Tuning a nanobody against a DUF2007 protein

The target is a DUF2007 domain-containing protein from a Chitinophagaceae bacterium, and the sequence used here may be a single domain of it.

Target sequence: MEKDWVMVYKTKSPFEAELVKGMLKENEIESVIINQRDSSYGVFGEAYVYVYKDFSEKALQLIQETETQ

The binder is a nanobody, numbered sequentially along its chain rather than by an antibody scheme.

Starting design: QVQLQESGGGLVQAGGSLRLSCVASGRVSSNAIFVWFRQAPGKERKFVAAIFQSVTVYAESVKGRFTISRDNAKNTVHLQMNSLKPEDTAVYYCHSYRLLSRLDYWGKGTQVTVSS

Modelled complex:
Amino acid sequence: MEKDWVMVYKTKSPFEAELVKGMLKENEIESVIINQRDSSYGVFGEAYVYVYKDFSEKALQLIQETETQ
Amino acid sequence: QVQLQESGGGLVQAGGSLRLSCVASGRVSSNAIFVWFRQAPGKERKFVAAIFQSVTVYAESVKGRFTISRDNAKNTVHLQMNSLKPEDTAVYYCHSYRLLSRLDYWGKGTQVTVSS
């Protein structure tokens, strides 16, 4: 079975993407950050946090729990 | 409502140390993110360090010299600043928010001046 990566978080703050990645790692979820730099429209880059699809529900739950607590 | 108050700024010679504190009052989530920003005269406000639970992130320019920490029992975040340089001169702001929330809070800032 092929594993797919899905986006679980997007931010314009690179430090925030690193914080989210670190939190996911503390919860045993591997993630990668993809930076979109040098947009042709002059928009400064955004950072996307991706996880394997199998972990996406838990990752989203953890992200939502930090917001609601 | 959350109110943030910074303290610990002042005048220090290059190579010296300062410890900034940010005391949060009101109801603060244990999962709040705390960020230190700084703003030099005539410059944009820049990221310095952030803490979220046990995770810390630093601007490259301060790695190895600054340490952010949080004391949840006292609702206080600290920034230990060692090996200070004149380039660290700025007003330092404490900022707090939660992921996915539009509600955020800022302190009024504390001045740090590093002389040669």

The site is mostly helical. It takes in the target's Phe15 to Glu26 stretch, its tail from Ile63 to Gln69, and Tyr9 on a strand. Each mutant makes one substitution in the working design, the best nanobody so far, and is compared with it. All structures and effects below are model predictions, plausible but not checked by experiment.

Problem: Ser101, in the nanobody's CDR3, only grazes the target's Glu67. What does Ser101Asn do?

Solution: Predicted affinity is about the same, so serine stays. Asparagine finds no steady partner, and new backbone hydrogen bonds from the binder's Leu99 and Leu100 bring no net gain.

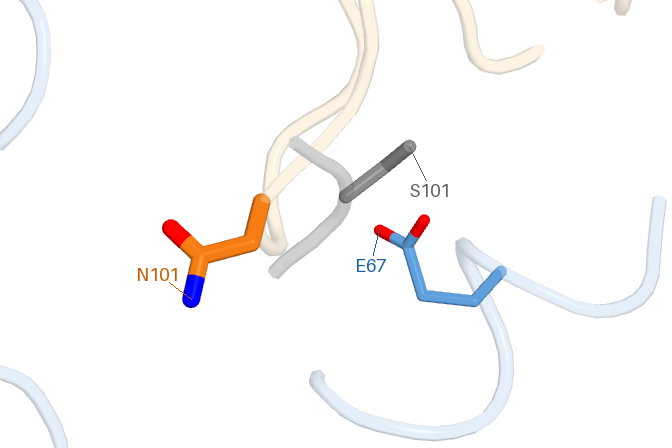
Ser101Asn beside the target's Glu67, with the old side chain gray, the new one orange and target residues blue. These views use one predicted model apiece and draw its polar contacts as dashes; the discussion ignores those that don't recur across predictions.

Problem: Next door, Leu100 rests against the target's Tyr9, Ile63, Gln64 and Glu67. How does Leu100Ile fare?

Solution: Predicted affinity increases, and Ile100 joins the working design. It packs against Glu67 and hydrogen-bonds to it through the backbone. The binder's Ser101 now bonds to Glu67 too, while its Arg102 gains a hydrogen bond to Tyr9 and a salt bridge with Glu16. Branching closer to the backbone may settle the loop so that these neighbors can reach the target.

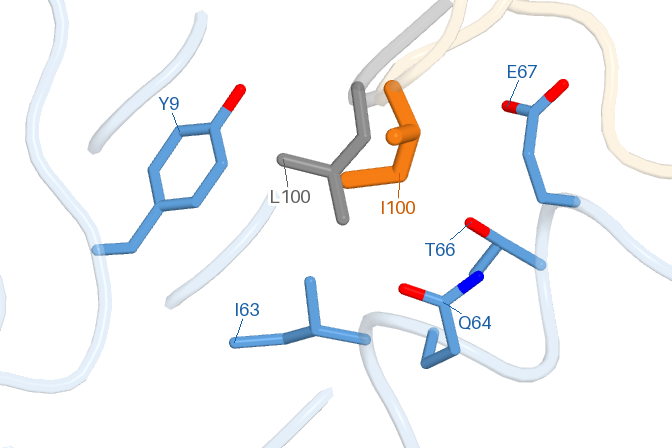
Leu100Ile with the target's Tyr9, Ile63, Gln64, Thr66 and Glu67.

Problem: Leu99 of CDR3 lies against the target's Tyr9, Glu16 and Val20. What happens with Leu99Arg?

Solution: The modelled interface deteriorates sharply, and leucine stays. Arginine forms a salt bridge with Glu67 and a hydrogen bond to Thr66, but leaves Tyr9 and Val20, and neighboring CDR3 contacts drop away. The new polar bonds apparently cannot replace leucine's nonpolar fit.

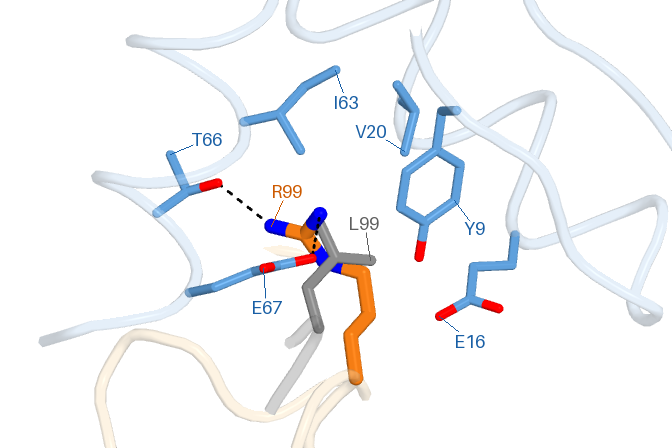
Leu99Arg with the target's Tyr9, Glu16, Val20, Thr66 and Glu67.

Problem: The binder's Arg98 hydrogen-bonds to the target's backbone at Thr66, Glu67 and Gln69, and leans on Glu67. What about Arg98Gln?

Solution: Arginine is kept, because predicted affinity decreases steeply. The model cannot place this mutant with confidence. Glutamine is shorter and uncharged, so it probably cannot gather the backbone carbonyls at the end of the helix as arginine can.

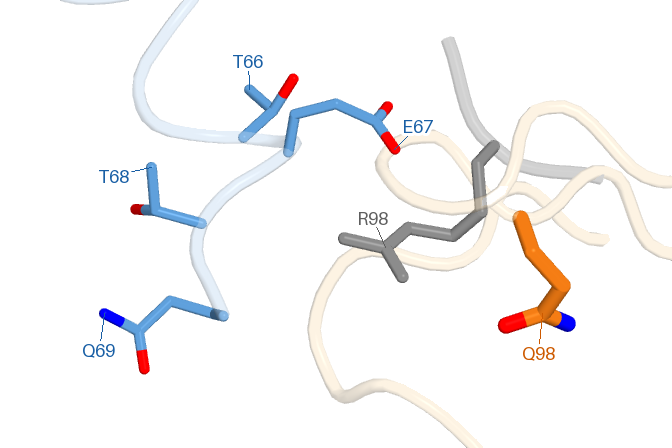
Arg98Gln overlaid on the working design's pose, near the target's Thr66 to Gln69.

Problem: Gln53, in CDR2, just brushes the target's Met23 and Thr66. Does Gln53Arg change anything?

Solution: The modelled interface holds level, and glutamine remains. Arginine also only skims the surface, suggesting a peripheral position, although the binder's Ser54 picks up a hydrogen bond to the target's Glu26.

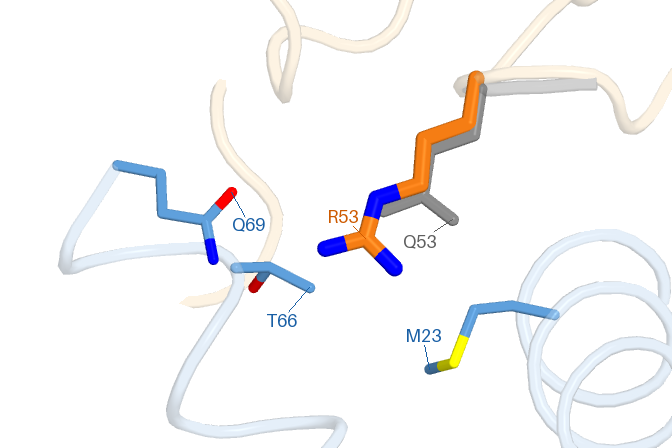
Gln53Arg near the target's Met23, Thr66 and Gln69.

Problem: Phe52 of CDR2 covers the target's Leu19, Met23 and Thr66. What follows from Phe52Ala?

Solution: A large decrease in predicted affinity rules it out. Alanine reaches only Met23, and the binder's Ser29 and Arg98 lose hydrogen bonds to the target's tail. A methyl group is probably too small to cover this hydrophobic patch.

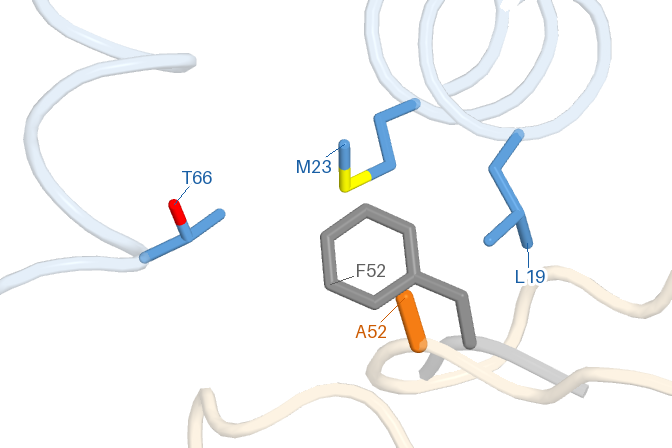
Phe52Ala with the target's Leu19, Met23 and Thr66.

Problem: Ala50, also in CDR2, sits against the target's Phe15 and Leu19. How does Ala50Arg do?

Solution: The modelled interface deteriorates badly, so alanine stays. No reliable binding arrangement emerges. A long, charged side chain likely has no room in this close, nonpolar spot.

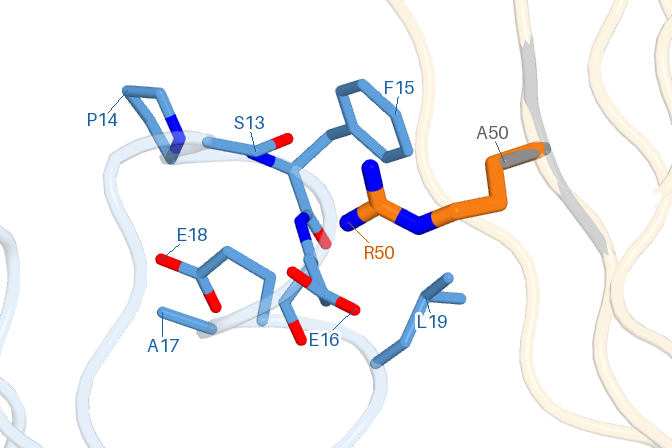
Ala50Arg overlaid on the working design's pose, beside the target's Ser13 to Leu19.

Problem: Back in CDR3, Leu99 contacts the target's Tyr9, Glu16 and Val20. What does Leu99Asn do?

Solution: Predicted affinity decreases greatly, and the mutant is set aside. Its position on the target is uncertain. Asparagine resembles leucine in shape, but its polar amide is presumably a poor partner for Val20 and the tyrosine ring.

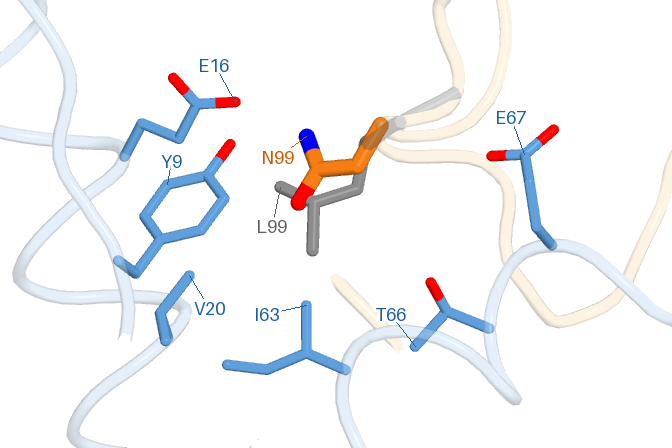
Leu99Asn overlaid on the working design's pose, with the target's Tyr9, Glu16 and Val20.

Problem: Tyr97 of CDR3 both packs against the target's Glu16 and hydrogen-bonds to it. What is the effect of Tyr97Leu?

Solution: Tyrosine stays, as the modelled interface deteriorates markedly. Leucine still touches Glu16 but has no hydroxyl to offer it, and the binder's Leu99 loses its contact with that glutamate. The hydrogen bond, the ring's shape or both may be needed.

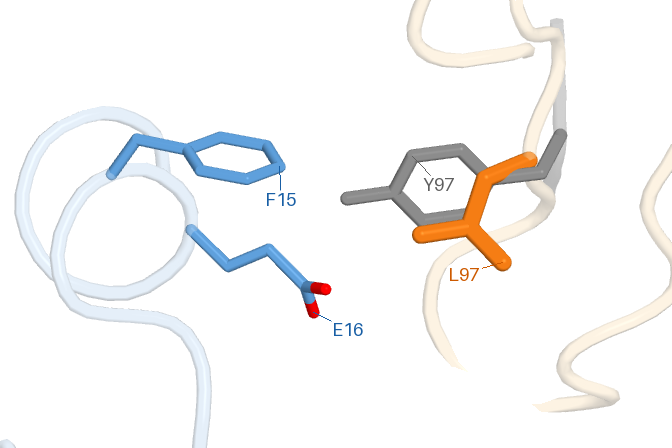
Tyr97Leu with the target's Phe15 and Glu16.

Problem: Asn31, in CDR1, rests on the target's Thr66. What comes of Asn31Gly?

Solution: The modelled interface improves, and Gly31 is carried forward. Glycine hardly meets Thr66 or Gln69, so the contacts do not explain the gain. It might relieve crowding or let the loop bend more easily.

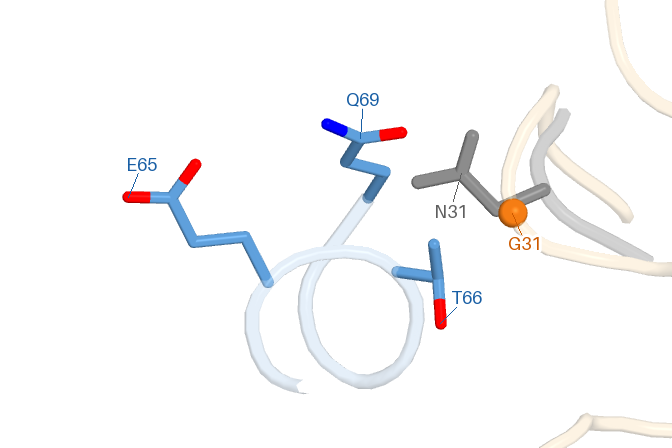
Asn31Gly near the target's Glu65, Thr66 and Gln69.

Problem: Ser29 of CDR1 hydrogen-bonds to the backbone of the target's Gln69. How does Ser29Thr compare?

Solution: Predicted affinity barely moves, and serine is retained. Threonine keeps the bond and adds packing against Gln69, which seems to count for little at the very end of the target chain.

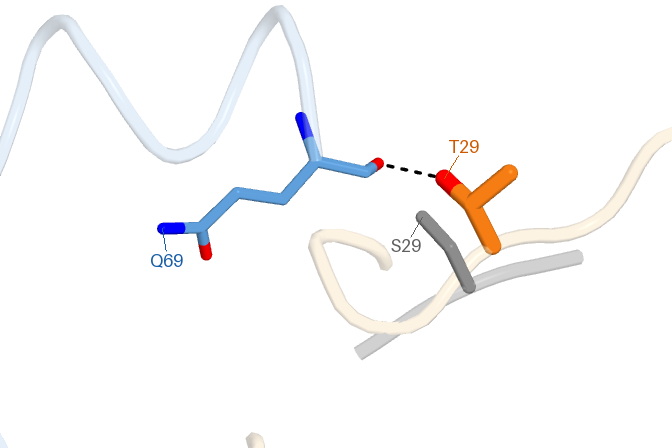
Ser29Thr beside the target's Gln69.

Problem: The binder's Arg102 hydrogen-bonds to the target's Tyr9 and forms a salt bridge with Glu16. What happens with Arg102Phe?

Solution: Predicted affinity decreases heavily, so arginine stays. Phenylalanine makes no lasting contact with the target. Its ring can supply neither the positive charge nor the hydrogen bond, which likely accounts for the loss.

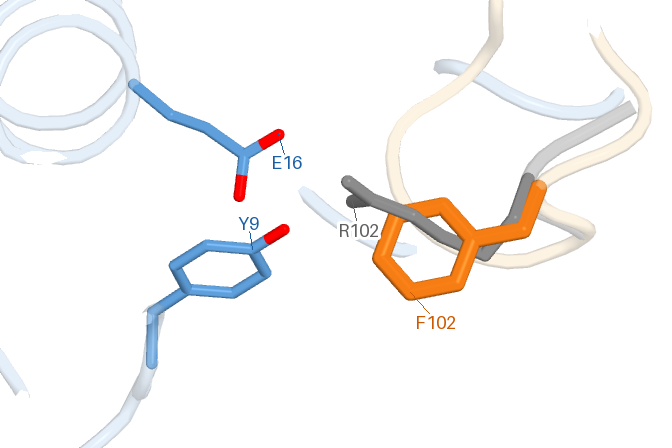
Arg102Phe with the target's Tyr9 and Glu16.

Problem: Leu99 of the binder still meets the target's Tyr9, Glu16 and Val20. What about Leu99Thr?

Solution: The modelled interface deteriorates severely, leaving leucine in place. The model finds no convincing way to seat the mutant. Threonine is shorter and partly polar, and together with arginine and asparagine it suggests that this spot needs a sizeable nonpolar side chain.

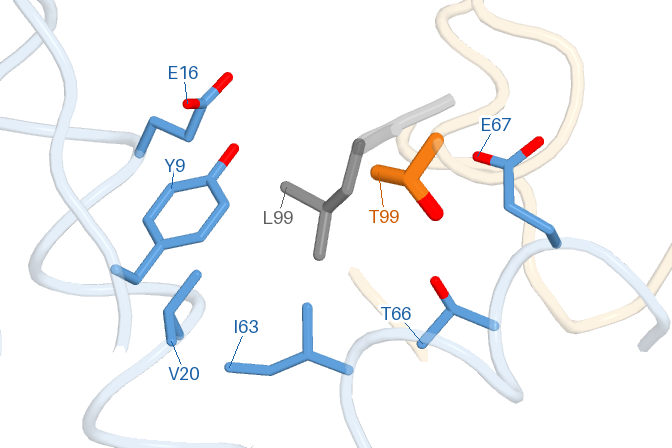
Leu99Thr overlaid on the working design's pose, with the target's Tyr9, Glu16 and Val20.

Problem: Ile100 of CDR3 packs against the target's Ile63 and Glu67, with a backbone hydrogen bond to the latter. How does Ile100Asn fare?

Solution: A steep decrease in predicted affinity keeps isoleucine in the working design. Asparagine touches Tyr9 and hydrogen-bonds to Glu67, but leaves Ile63. The binder's Ser101 loses its bonds to Glu67, and Arg102 its bond to Tyr9, supporting the idea that isoleucine positions its neighbors.

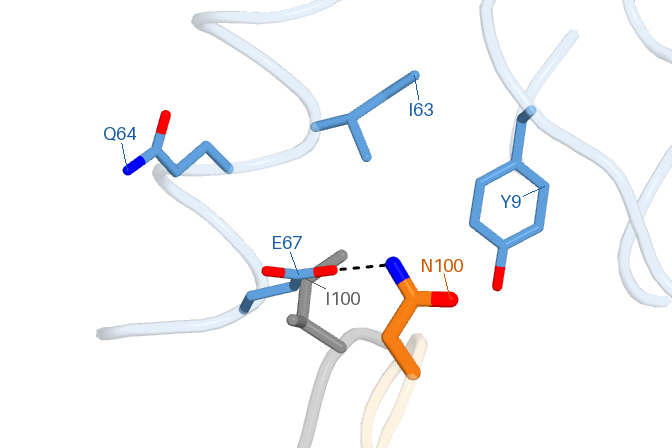
Ile100Asn with the target's Tyr9, Ile63, Gln64 and Glu67.

Problem: Val55, in CDR2, lies on the target's Leu19 and Gly22. What does Val55Ala do?

Solution: Predicted affinity decreases, and valine stays. Alanine keeps both contacts and adds a backbone hydrogen bond to Glu26, while the binder's Arg98 stops packing against Glu67. Valine's bulk probably better fills the hollow that Gly22 leaves on the helix.

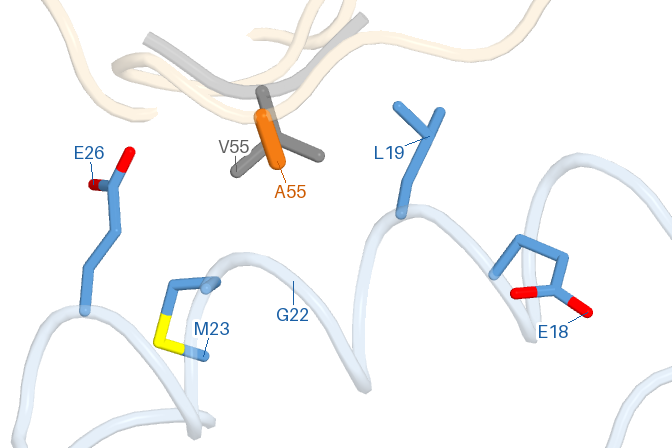
Val55Ala with the target's Leu19, Gly22 and Glu26.

Problem: The binder's Ala50 touches the target's Phe15 and Leu19. What is the result of Ala50Ile?

Solution: The modelled interface deteriorates drastically, so the substitution is dropped. Isoleucine contacts only Leu19. The binder's Val35 and Phe37 come off Phe15, and Val57 comes off Glu18. Since both a charged and a nonpolar replacement do poorly, size is the likely obstacle.

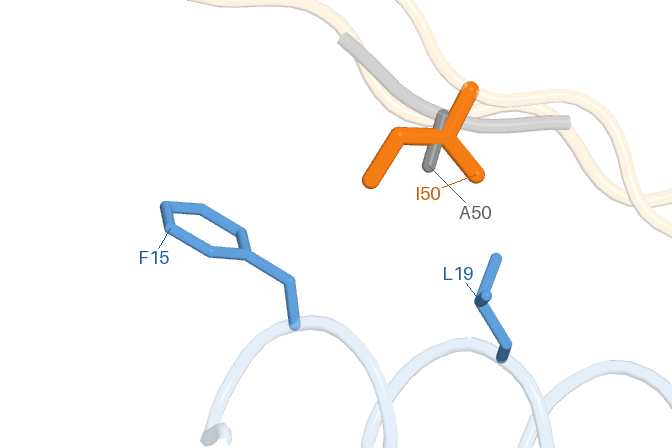
Ala50Ile with the target's Phe15 and Leu19.

Problem: Phe52 of the binder spans the target's Leu19, Met23 and Thr66. How does Phe52Met do?

Solution: Predicted affinity increases, and Met52 is adopted. It keeps the Leu19 and Met23 contacts, while the binder's Leu99 takes over Thr66, Val55 reaches Met23 and Ser29 packs against Gln69. Methionine seems to supply the nonpolar reach that alanine lacks, with more flexibility than a ring.

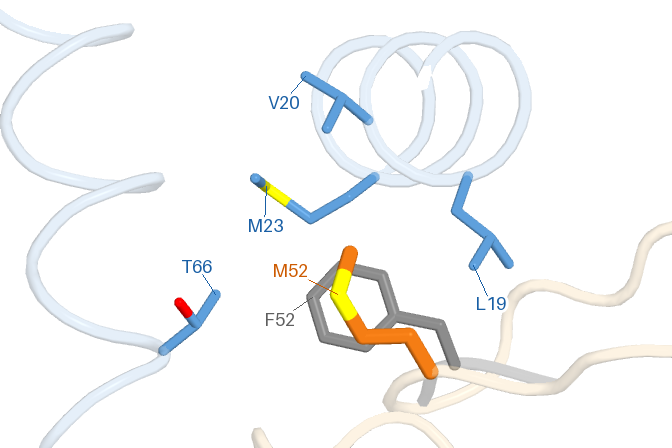
Phe52Met with the target's Leu19, Val20, Met23 and Thr66.

The best design overall is Asn31Gly/Phe52Met/Leu100Ile. Its predicted affinity is far higher than that of the starting nanobody, and its interface is modelled with confidence.

Final design: QVQLQESGGGLVQAGGSLRLSCVASGRVSSGAIFVWFRQAPGKERKFVAAIMQSVTVYAESVKGRFTISRDNAKNTVHLQMNSLKPEDTAVYYCHSYRLISRLDYWGKGTQVTVSS

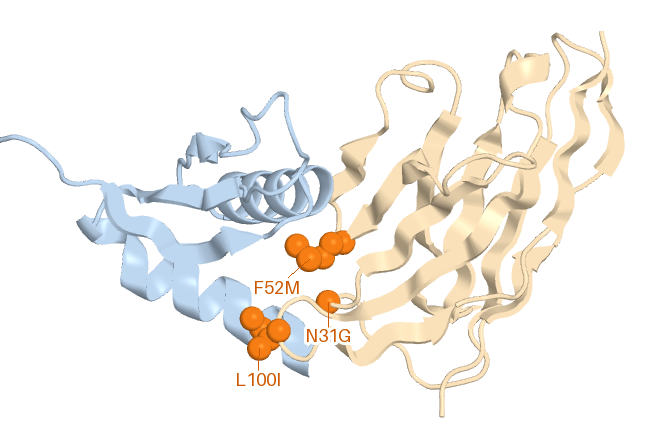
The final complex, with the target pale blue, the nanobody pale orange and the side chains that differ from the start as orange spheres.

The predictions favor a close nonpolar fit over the target's Phe15, Leu19 and Met23. On the binder, that means a small Ala50, a flexible Met52 and valine at 55. Val35, Phe37, Phe47 and Val57 also surround Phe15, though they were not varied.

In CDR3, the predictions favor Leu99 against the target's Tyr9 and Val20, and Ile100 against Ile63 and Glu67. Around them belong polar partners: Tyr97 and Arg102 for the target's Glu16, and Arg98 for the backbone of its tail. Glycine is preferred to asparagine at binder position 31, while 29, 53 and 101 tolerate the substitutions tried.

The changes to avoid, by these predictions, are adding bulk at 50, shrinking 52 or 55 to alanine, putting polar side chains at 99 or 100, and removing the hydrogen-bonding or charged groups at 97, 98 and 102.